Researcher: A tryptophan on one of the target's helices marks this site on the tRNA-intron lyase of Cryptosporidium. We start from a 63-residue minibinder.

Target: MESELTQFFSVNKTQIQFSIPLEFQLETIYIRAIPKDILQCNFLKEISLFHGFGFTEEDIDDGSTTFYFCCEEVIYLAQCYGPEHFLLNGIFWPKPIQPTFDDIYNGLKHTSASRISIIYPVYSFFRNEKYIVRSGLKYGVDFILYEKSPTVVHASYSVKIGNFLPNDIYQGLSKSQLGKPIKWRDVIGLLRLTEAVSKDLLLVTPDLNDKFKIHCTCIQRRKI

Starting binder: MIKLNYKQAENFIPSLFLLSMKINKENGIDSSTLRIASVYYLKVTDDDDDDDDAEYFKVTQLV

Predicted starting complex, target first:
């Protein structure tokens, strides 16, 4: 018998049991959760432990635990469970009575420094493919993918989102959104970083016209 | 095995992405599931020096 709890959407056993919306506070880099009751606390603990959402900070003085999330995680939770279950402080002008998914998505896109229009299609794709998706910042990449809970298995892939299209074939992409075309030396540098942690490198560009599709190439250094 | 210099290697990856976009457009595939389309084995050298400086790569195109 295999635990299907390691895959969020297809076998997600974490259900919302709280009745009032879970409140989030937008901060400079991250989004802080503000649970109001034990049901919200349990929800946060479960999505963190079983599905790899967010990270925690312990208060040195009182030992309390605070949960932090990035924009794409909050957007994905709103997509999964429905936007009515979440309240985002500091992003609505004026506050809607019941925010839609588009309100949350555009609110976070507008008020965030992140490249949500590029990041979220890739994030959601891999989450829907039953990966746990974590930040790859400390490895110079965008994401680290785990096939199951990070406490059970090693990460399988590093994901770099970038401009991999030919220079003379731009199809409406903004260079500021995707960045400069990536050179072979940059790919080699990323391979060295990912090899140090025994992961394969995925080069990814989201599709311009289909938000459910990405274009992906895996690169492995080989010894012959 | 495909033998490339650094400039050719730099162009090879973008060509795979362009092909991926053409395949999706032509086939009308509506699947969000990734599948292996092609596997390439590359030998990459700085110039035509294929001895001590050659590097070898496996490149898998997913669609």
């Amino acid at each position: 018998m295999e635990s299907e709890l390691t895959q969020f959407f297809s076998v997600n056993k974490t259900q919302i049991q709280f009745s009032i919306p879970l409140e989030f506070q937008l901060e400079t880099i991250y989004i802080r959760a503000i649970p109001k009751d034990i049901l919200q606390c349990n929800f946060l603990k479960e999505i963190s432990l079983f599905h790899g959402f967010g990270f925690t900070e312990e208060d040195i003085d009182d030992g309390s635990t605070t949960f932090y999330f990035c924009c794409e995680e909050v957007i994905y939770l709103a997509q999964c469970y429905g936007p009515e279950h979440f309240l985002l402080n500091g992003i609505f002008w004026p506050k809607p009575i019941q925010p839609t998914f588009d309100d949350i998505y555009n609110g976070l896109k507008h008020t965030s420094a992140s490249r949500i229009s590029i990041i979220y299609p890739v994030y959601s794709f891999f989450r829907n493919e039953k990966y746990i998706v974590r930040s790859g910042l400390k490895y110079g990449v965008d994401f680290i993918l785990y096939e199951k809970s990070p406490t059970v298995v090693h990460a399988s892939y590093s994901v770099k989102i970038g401009n991999f299209l030919p220079n003379d074939i731009y199809q409406g992409l903004s260079k500021s959104q995707l960045g400069k075309p990536i050179k072979w030396r940059d790919v080699i540098g990323l391979l060295r970083l990912t090899e140090a942690v025994s992961k394969d490198l995925l080069l990814v560009t989201p599709d311009l016209n289909d938000k459910f599709k990405i274009h992906c190439t895996c690169i492995q250094r080989r010894k012959i | 095995m495909i033998k490339l210099n650094y400039k050719q290697a730099e162009n090879f990856i973008p060509s795979l992405f362009l092909l991926s976009m053409k395949i999706n457009k032509e086939n009308g595939i509506d699947s969000s599931t990734l599948r292996i389309a092609s596997v390439y084995y590359l030998k990459v050298t700085d110039d035509d020096d294929d001895d001590d400086d050659a590097e070898y790569f496996k490149v898998t195109q997913l669609v």

Modeller: That tryptophan is the target's W184. The binder lays a helix across the site and pairs its third strand with a target strand. All structures and outcomes here are computed, with no measured affinities behind them. Residues numbered above 100 are the target's; the rest are the binder's unless stated.

Researcher: What do L34->V and F57->I do in the first round?

Modeller: The pair is predicted to weaken binding. In a loop, V34 loses leucine's contacts with F125 and C216. On the third strand, I57 keeps W184 and R221 but misses I188 and L191. Both smaller side chains may lack reach, and the starting design remains the current lead.

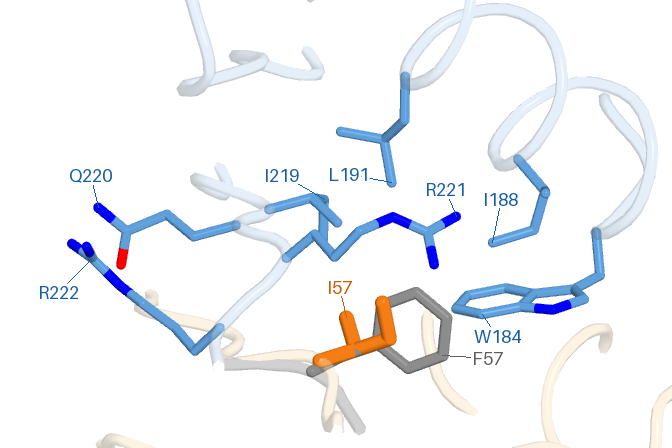
F57->I near target W184, I188 and L191, with the old side chain gray, the new orange and target residues blue. Here and below, any dashes link polar atoms that lie close in one sampled model; the description keeps to bonds found in a majority of the models.

Researcher: And L16->E with Y56->L?

Modeller: These are predicted to be severely damaging, with no reliable bound structure emerging. Helix residue L16 only grazed T217, while Y56 lay against R222 and I224. The added charge or the lost ring could be responsible.

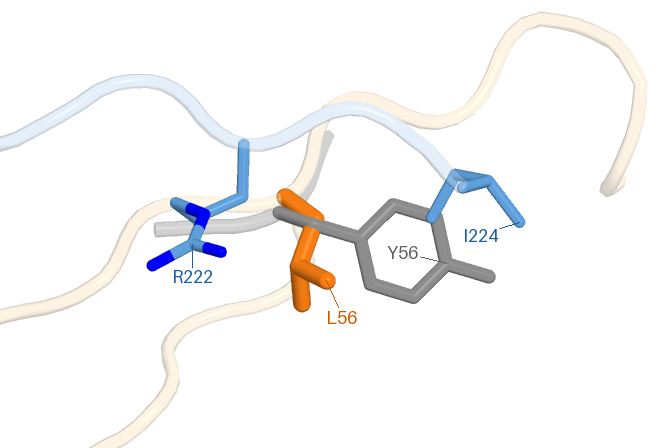
Y56->L beside target R222 and I224.

Researcher: What about L16->R and M21->T?

Modeller: That design is predicted to bind more weakly. R16 finds no lasting partner, and T21 gives up methionine's contacts with L165 and H215. The neighbouring S20 also loses its hydrogen bond to H215. Threonine may be too short here.

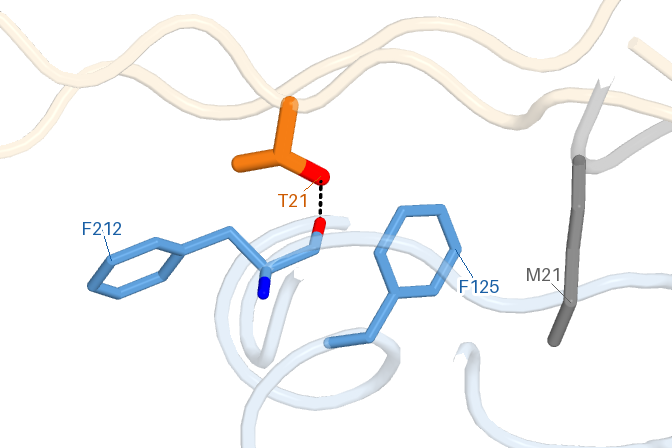
M21->T, with the old binder laid onto the new pose, and target F125 and F212.

Researcher: Suppose we make S20->V and L62->Y.

Modeller: Predicted binding weakens. V20 still touches H215 but has no hydroxyl to hydrogen-bond with it, a plausible cost. Y62 retains leucine's backbone bond and packing with C216, so its part is unclear.

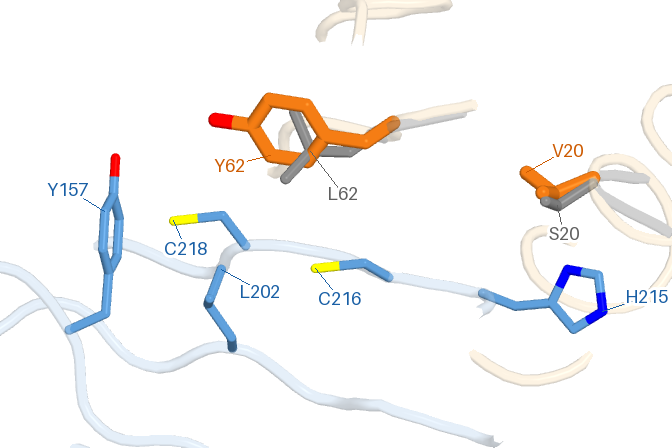
S20->V and L62->Y near target H215, C216 and C218.

Researcher: How do M21->Y and N24->R fare?

Modeller: Together they are predicted to be advantageous, and they become the current lead. Y21 keeps H215 and trades L165 for I169. Where N24 rested on H215, R24 hydrogen-bonds to the I214 backbone and lies along K213 despite their like charges. The broad ring or the new bond may be helping.

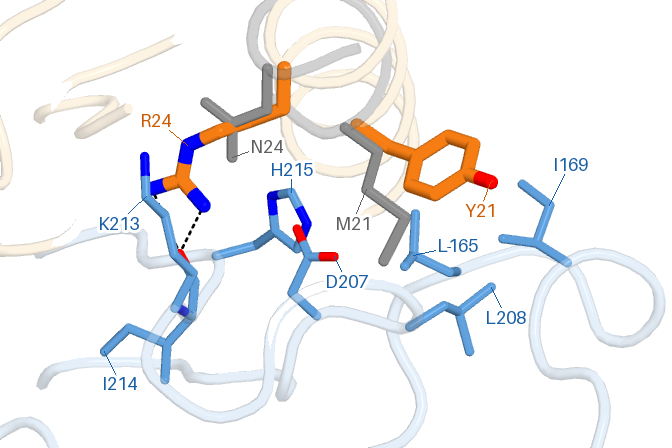
M21->Y and N24->R among target I169, K213, I214 and H215.

Researcher: Take I13->N with F57->M.

Modeller: A far weaker binder is predicted, and its placement is uncertain. I13 and F57 both covered W184, so a polar asparagine and a flexible methionine may leave that ring poorly enclosed.

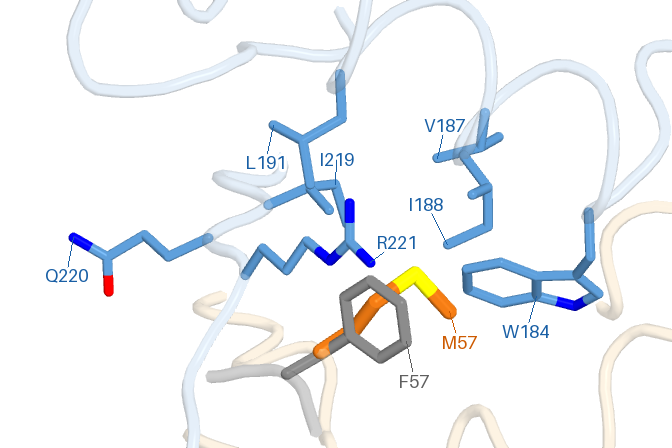
F57->M near target W184, L191 and R221.

Researcher: What happens with F17->W and L42->D?

Modeller: They are predicted to weaken binding sharply, again without a trustworthy pose. F17 sat in a pocket including F164, L203, T205 and H215, which tryptophan might overfill. L42, on the second strand, hardly met W184, but aspartate there could disturb the binder's own fold.

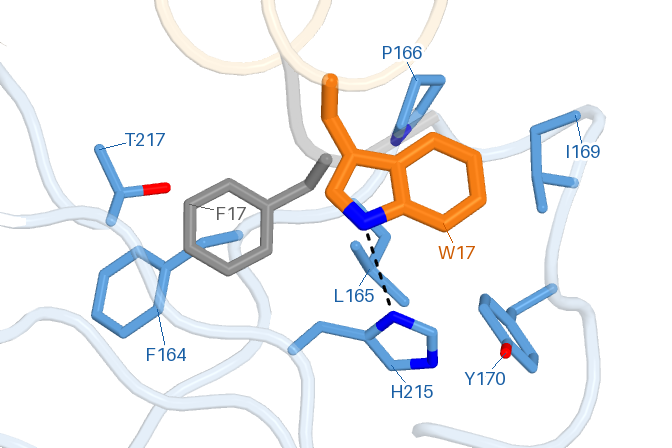
F17->W among target F164, L165, H215 and T217.

Researcher: And D30->W with K58->Y?

Modeller: This combination is predicted to be damaging. In the loop, W30 gains packing on F125, F212 and K213 but loses aspartate's backbone bond to K213. Y58 keeps its strand pairing and R222 contact while losing side-chain contact with Q220. Extra surface evidently need not mean a better fit.

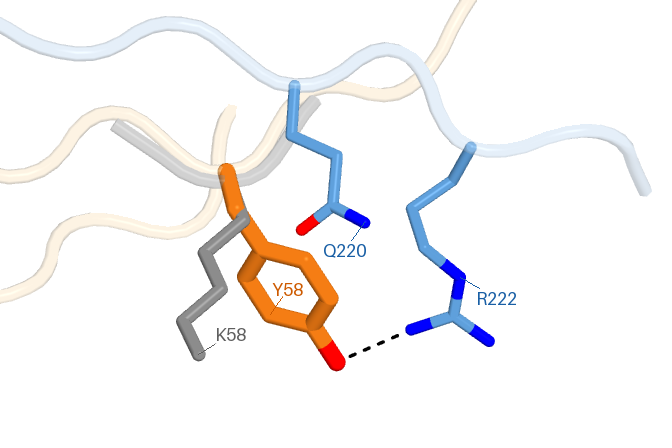
K58->Y beside target Q220 and R222.

Researcher: What of A9->M and S31->A?

Modeller: Both together are predicted to be tolerated, with no gain to displace the current lead. M9 touches W184 as alanine did, though I13 loses that contact. A31 settles against K213, which serine only brushed, while R24 and D30 lose contacts there. The changes may cancel.

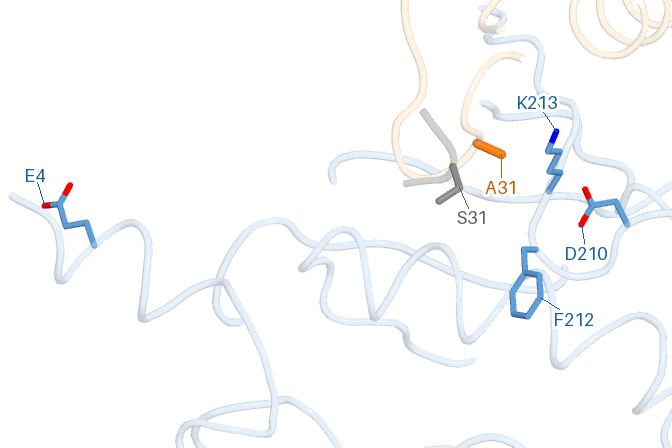
S31->A near target F212 and K213.

Researcher: How about Y56->M and K58->T?

Modeller: Predicted binding is essentially unchanged, so the current lead stays. M56 retains tyrosine's contacts with R222 and I224, and T58 still pairs with Q220. Backbone hydrogen bonds probably matter more here than the ring or the charge.

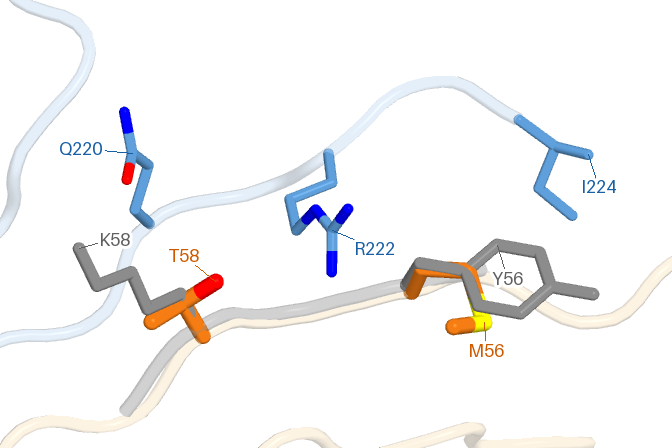
Y56->M and K58->T along target Q220, R222 and I224.

Researcher: Consider Y6->M with R24->Q.

Modeller: They are predicted to be tolerated, and are not carried forward. M6 keeps W184 and R185 but loses I188. Q24 shifts from K213 to H215 and preserves the hydrogen bond to the I214 backbone, suggesting that a long donor can serve without being charged.

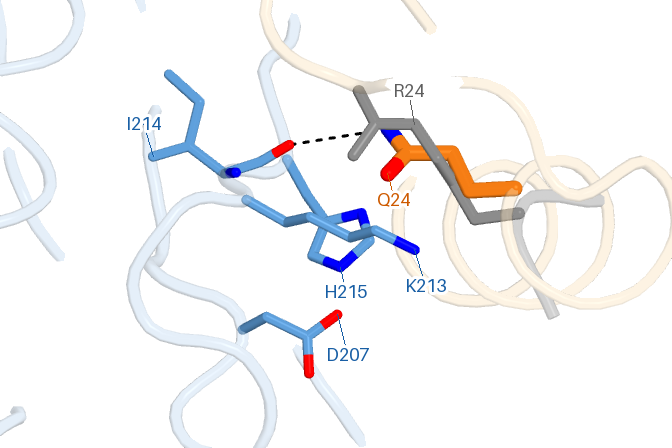
R24->Q near target K213, I214 and H215.

Researcher: What follows from V44->Q and L62->V?

Modeller: The result is predicted to bind more weakly. V44 packed against W184 from the second strand, whereas polar Q44 scarcely reaches it. V62 keeps leucine's C216 contacts, though L34 loses I214 and C216. Either hydrophobic patch may have loosened.

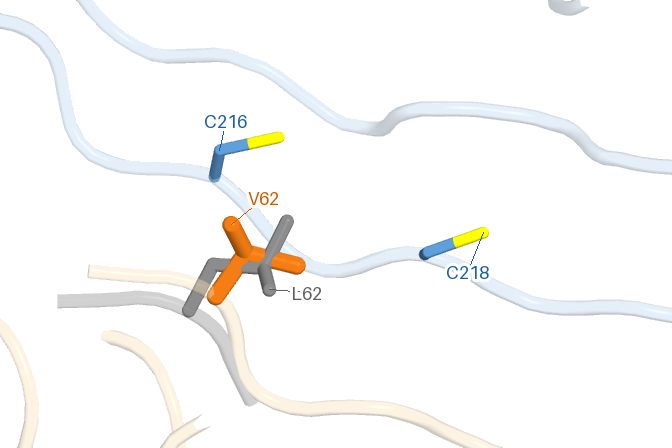
L62->V beside target C216 and C218.

Researcher: And Y21->M with F57->Q?

Modeller: Binding is predicted to weaken. Restoring M21 gives up I169. Q57 touches W184, I188 and I219 but loses L191 and R221, and its amide probably suits this largely nonpolar surface poorly.

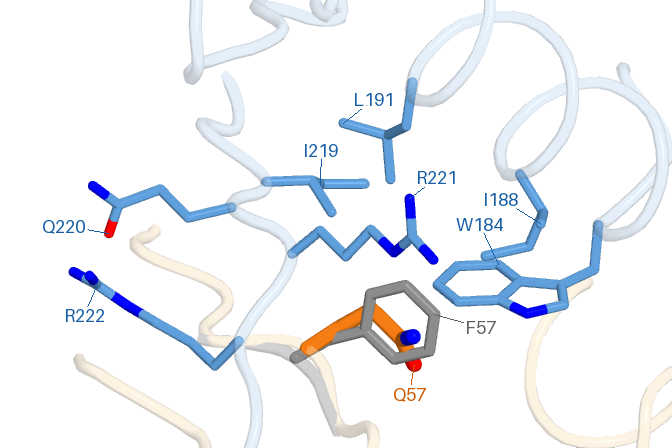
F57->Q among target W184, I188, L191 and I219.

Researcher: What about F17->Y and Y56->M?

Modeller: The pair is predicted to be damaging. Y17 hydrogen-bonds to H215 but leaves L203, V204 and T205 for P166 and Y170, and S20 loses its own bond to H215. M56 keeps its contacts and was tolerated earlier, so the likelier cause is a hydroxyl that the pocket cannot accommodate.

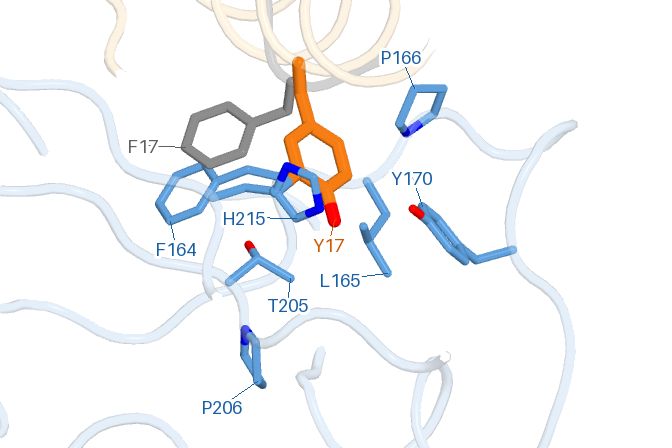
F17->Y near target P166, Y170, T205 and H215.

Researcher: How do P14->F and L62->F do?

Modeller: They are predicted to strengthen binding and join the current lead. P14 had only a glancing contact with F164, while F14 covers F164, L165 and P166. F62 adds C218 to C216, and Y21 gains L165 and a hydrogen bond to N209. Fuller nonpolar packing may explain it, and removing proline may also steady the helix.

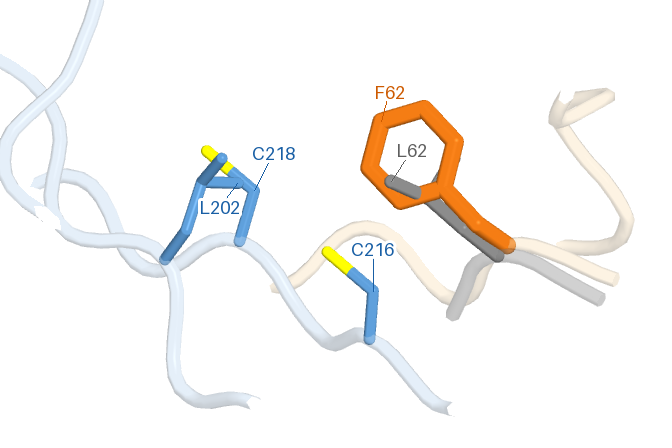
L62->F near target L202, C216 and C218.

Researcher: Take Y6->E with F17->R.

Modeller: This design is predicted to bind more weakly. E6 keeps W184 but loses R185 and I188. R17 hydrogen-bonds to T205 and the backbones of L203 and H215, yet packs less widely, and S20 again loses its bond. The new bonds may not repay burying a charge.

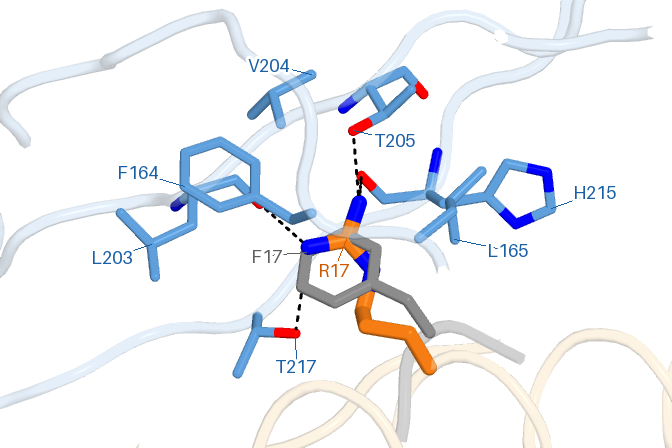
F17->R among target F164, L203, T205 and H215.

Researcher: And T33->S with F62->L?

Modeller: Little change in binding is predicted, and the current lead stands. Loop position 33 barely meets E129 either way. L62 loses C218 but keeps C216, suggesting that the ring at 62 is dispensable.

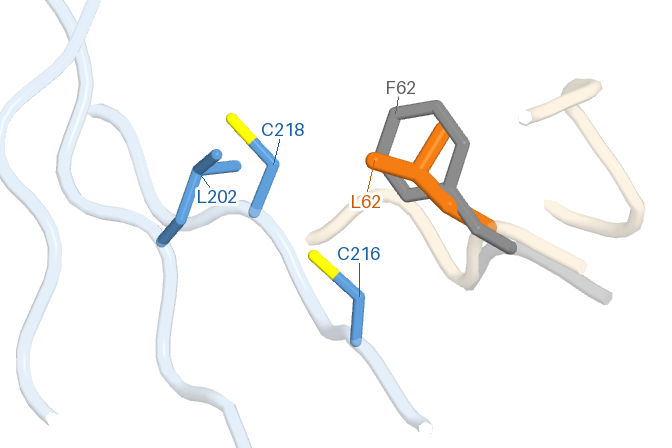
F62->L near target L202, C216 and C218.

Researcher: What about E10->D and F14->L?

Modeller: These are predicted to be tolerated without improving on the current lead. D10 stops packing on W184 but keeps K183 and the hydrogen bond to the W184 backbone. L14 touches only L165, which F17 now also reaches, perhaps compensating.

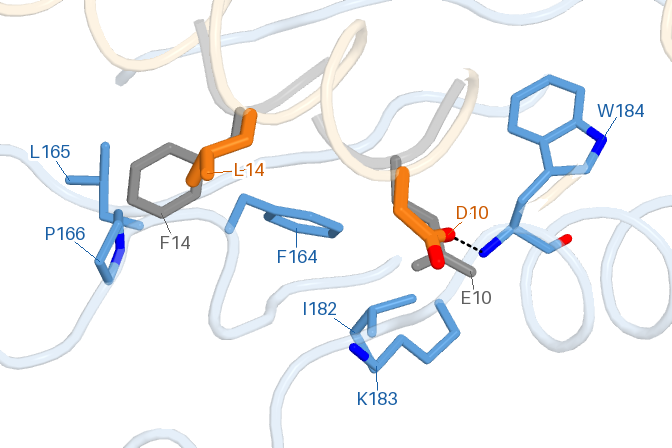
E10->D and F14->L near target L165, K183 and W184.

Researcher: Which design is best overall?

Modeller: The one carrying P14->F, M21->Y, N24->R and L62->F. It is predicted to bind far more tightly than the start, with a confidently modelled interface.

Final binder: MIKLNYKQAENFIFSLFLLSYKIRKENGIDSSTLRIASVYYLKVTDDDDDDDDAEYFKVTQFV

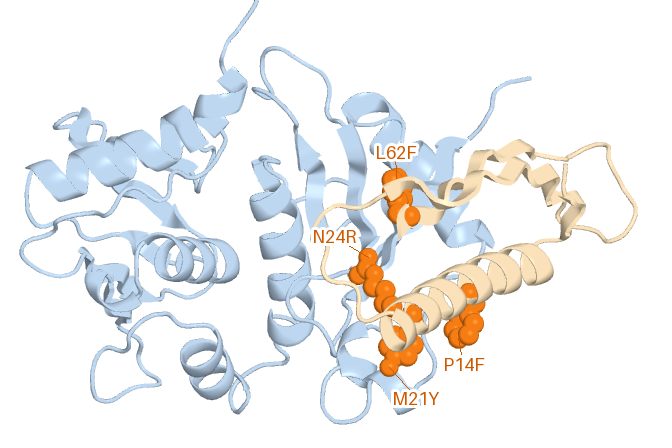
The final complex, with the target pale blue, the binder pale orange and side chains changed from the start as orange spheres.

Researcher: So what does this target want?

Modeller: Edits came in pairs, so individual preferences are inferences. The predictions favor phenylalanine at 17, in the pocket by F164, L203 and H215, and at 57, against W184 and L191. Every design replacing either was predicted to bind more weakly. They favor nonpolar cover around W184 from positions 6, 13 and 44, and leucine at 34 against F125.

Near H215, they favor serine at 20, tyrosine at 21 and a long hydrogen-bond donor at 24. Phenylalanine or leucine suits 14 and 62. The backbones of 56, 58, 60 and 62 should stay paired with R222, Q220, C218 and C216, with some side-chain freedom at 56 and 58. The predictions argue against polar groups in the nonpolar patches, shortened side chains at 21 and 34, and extra bulk at 17.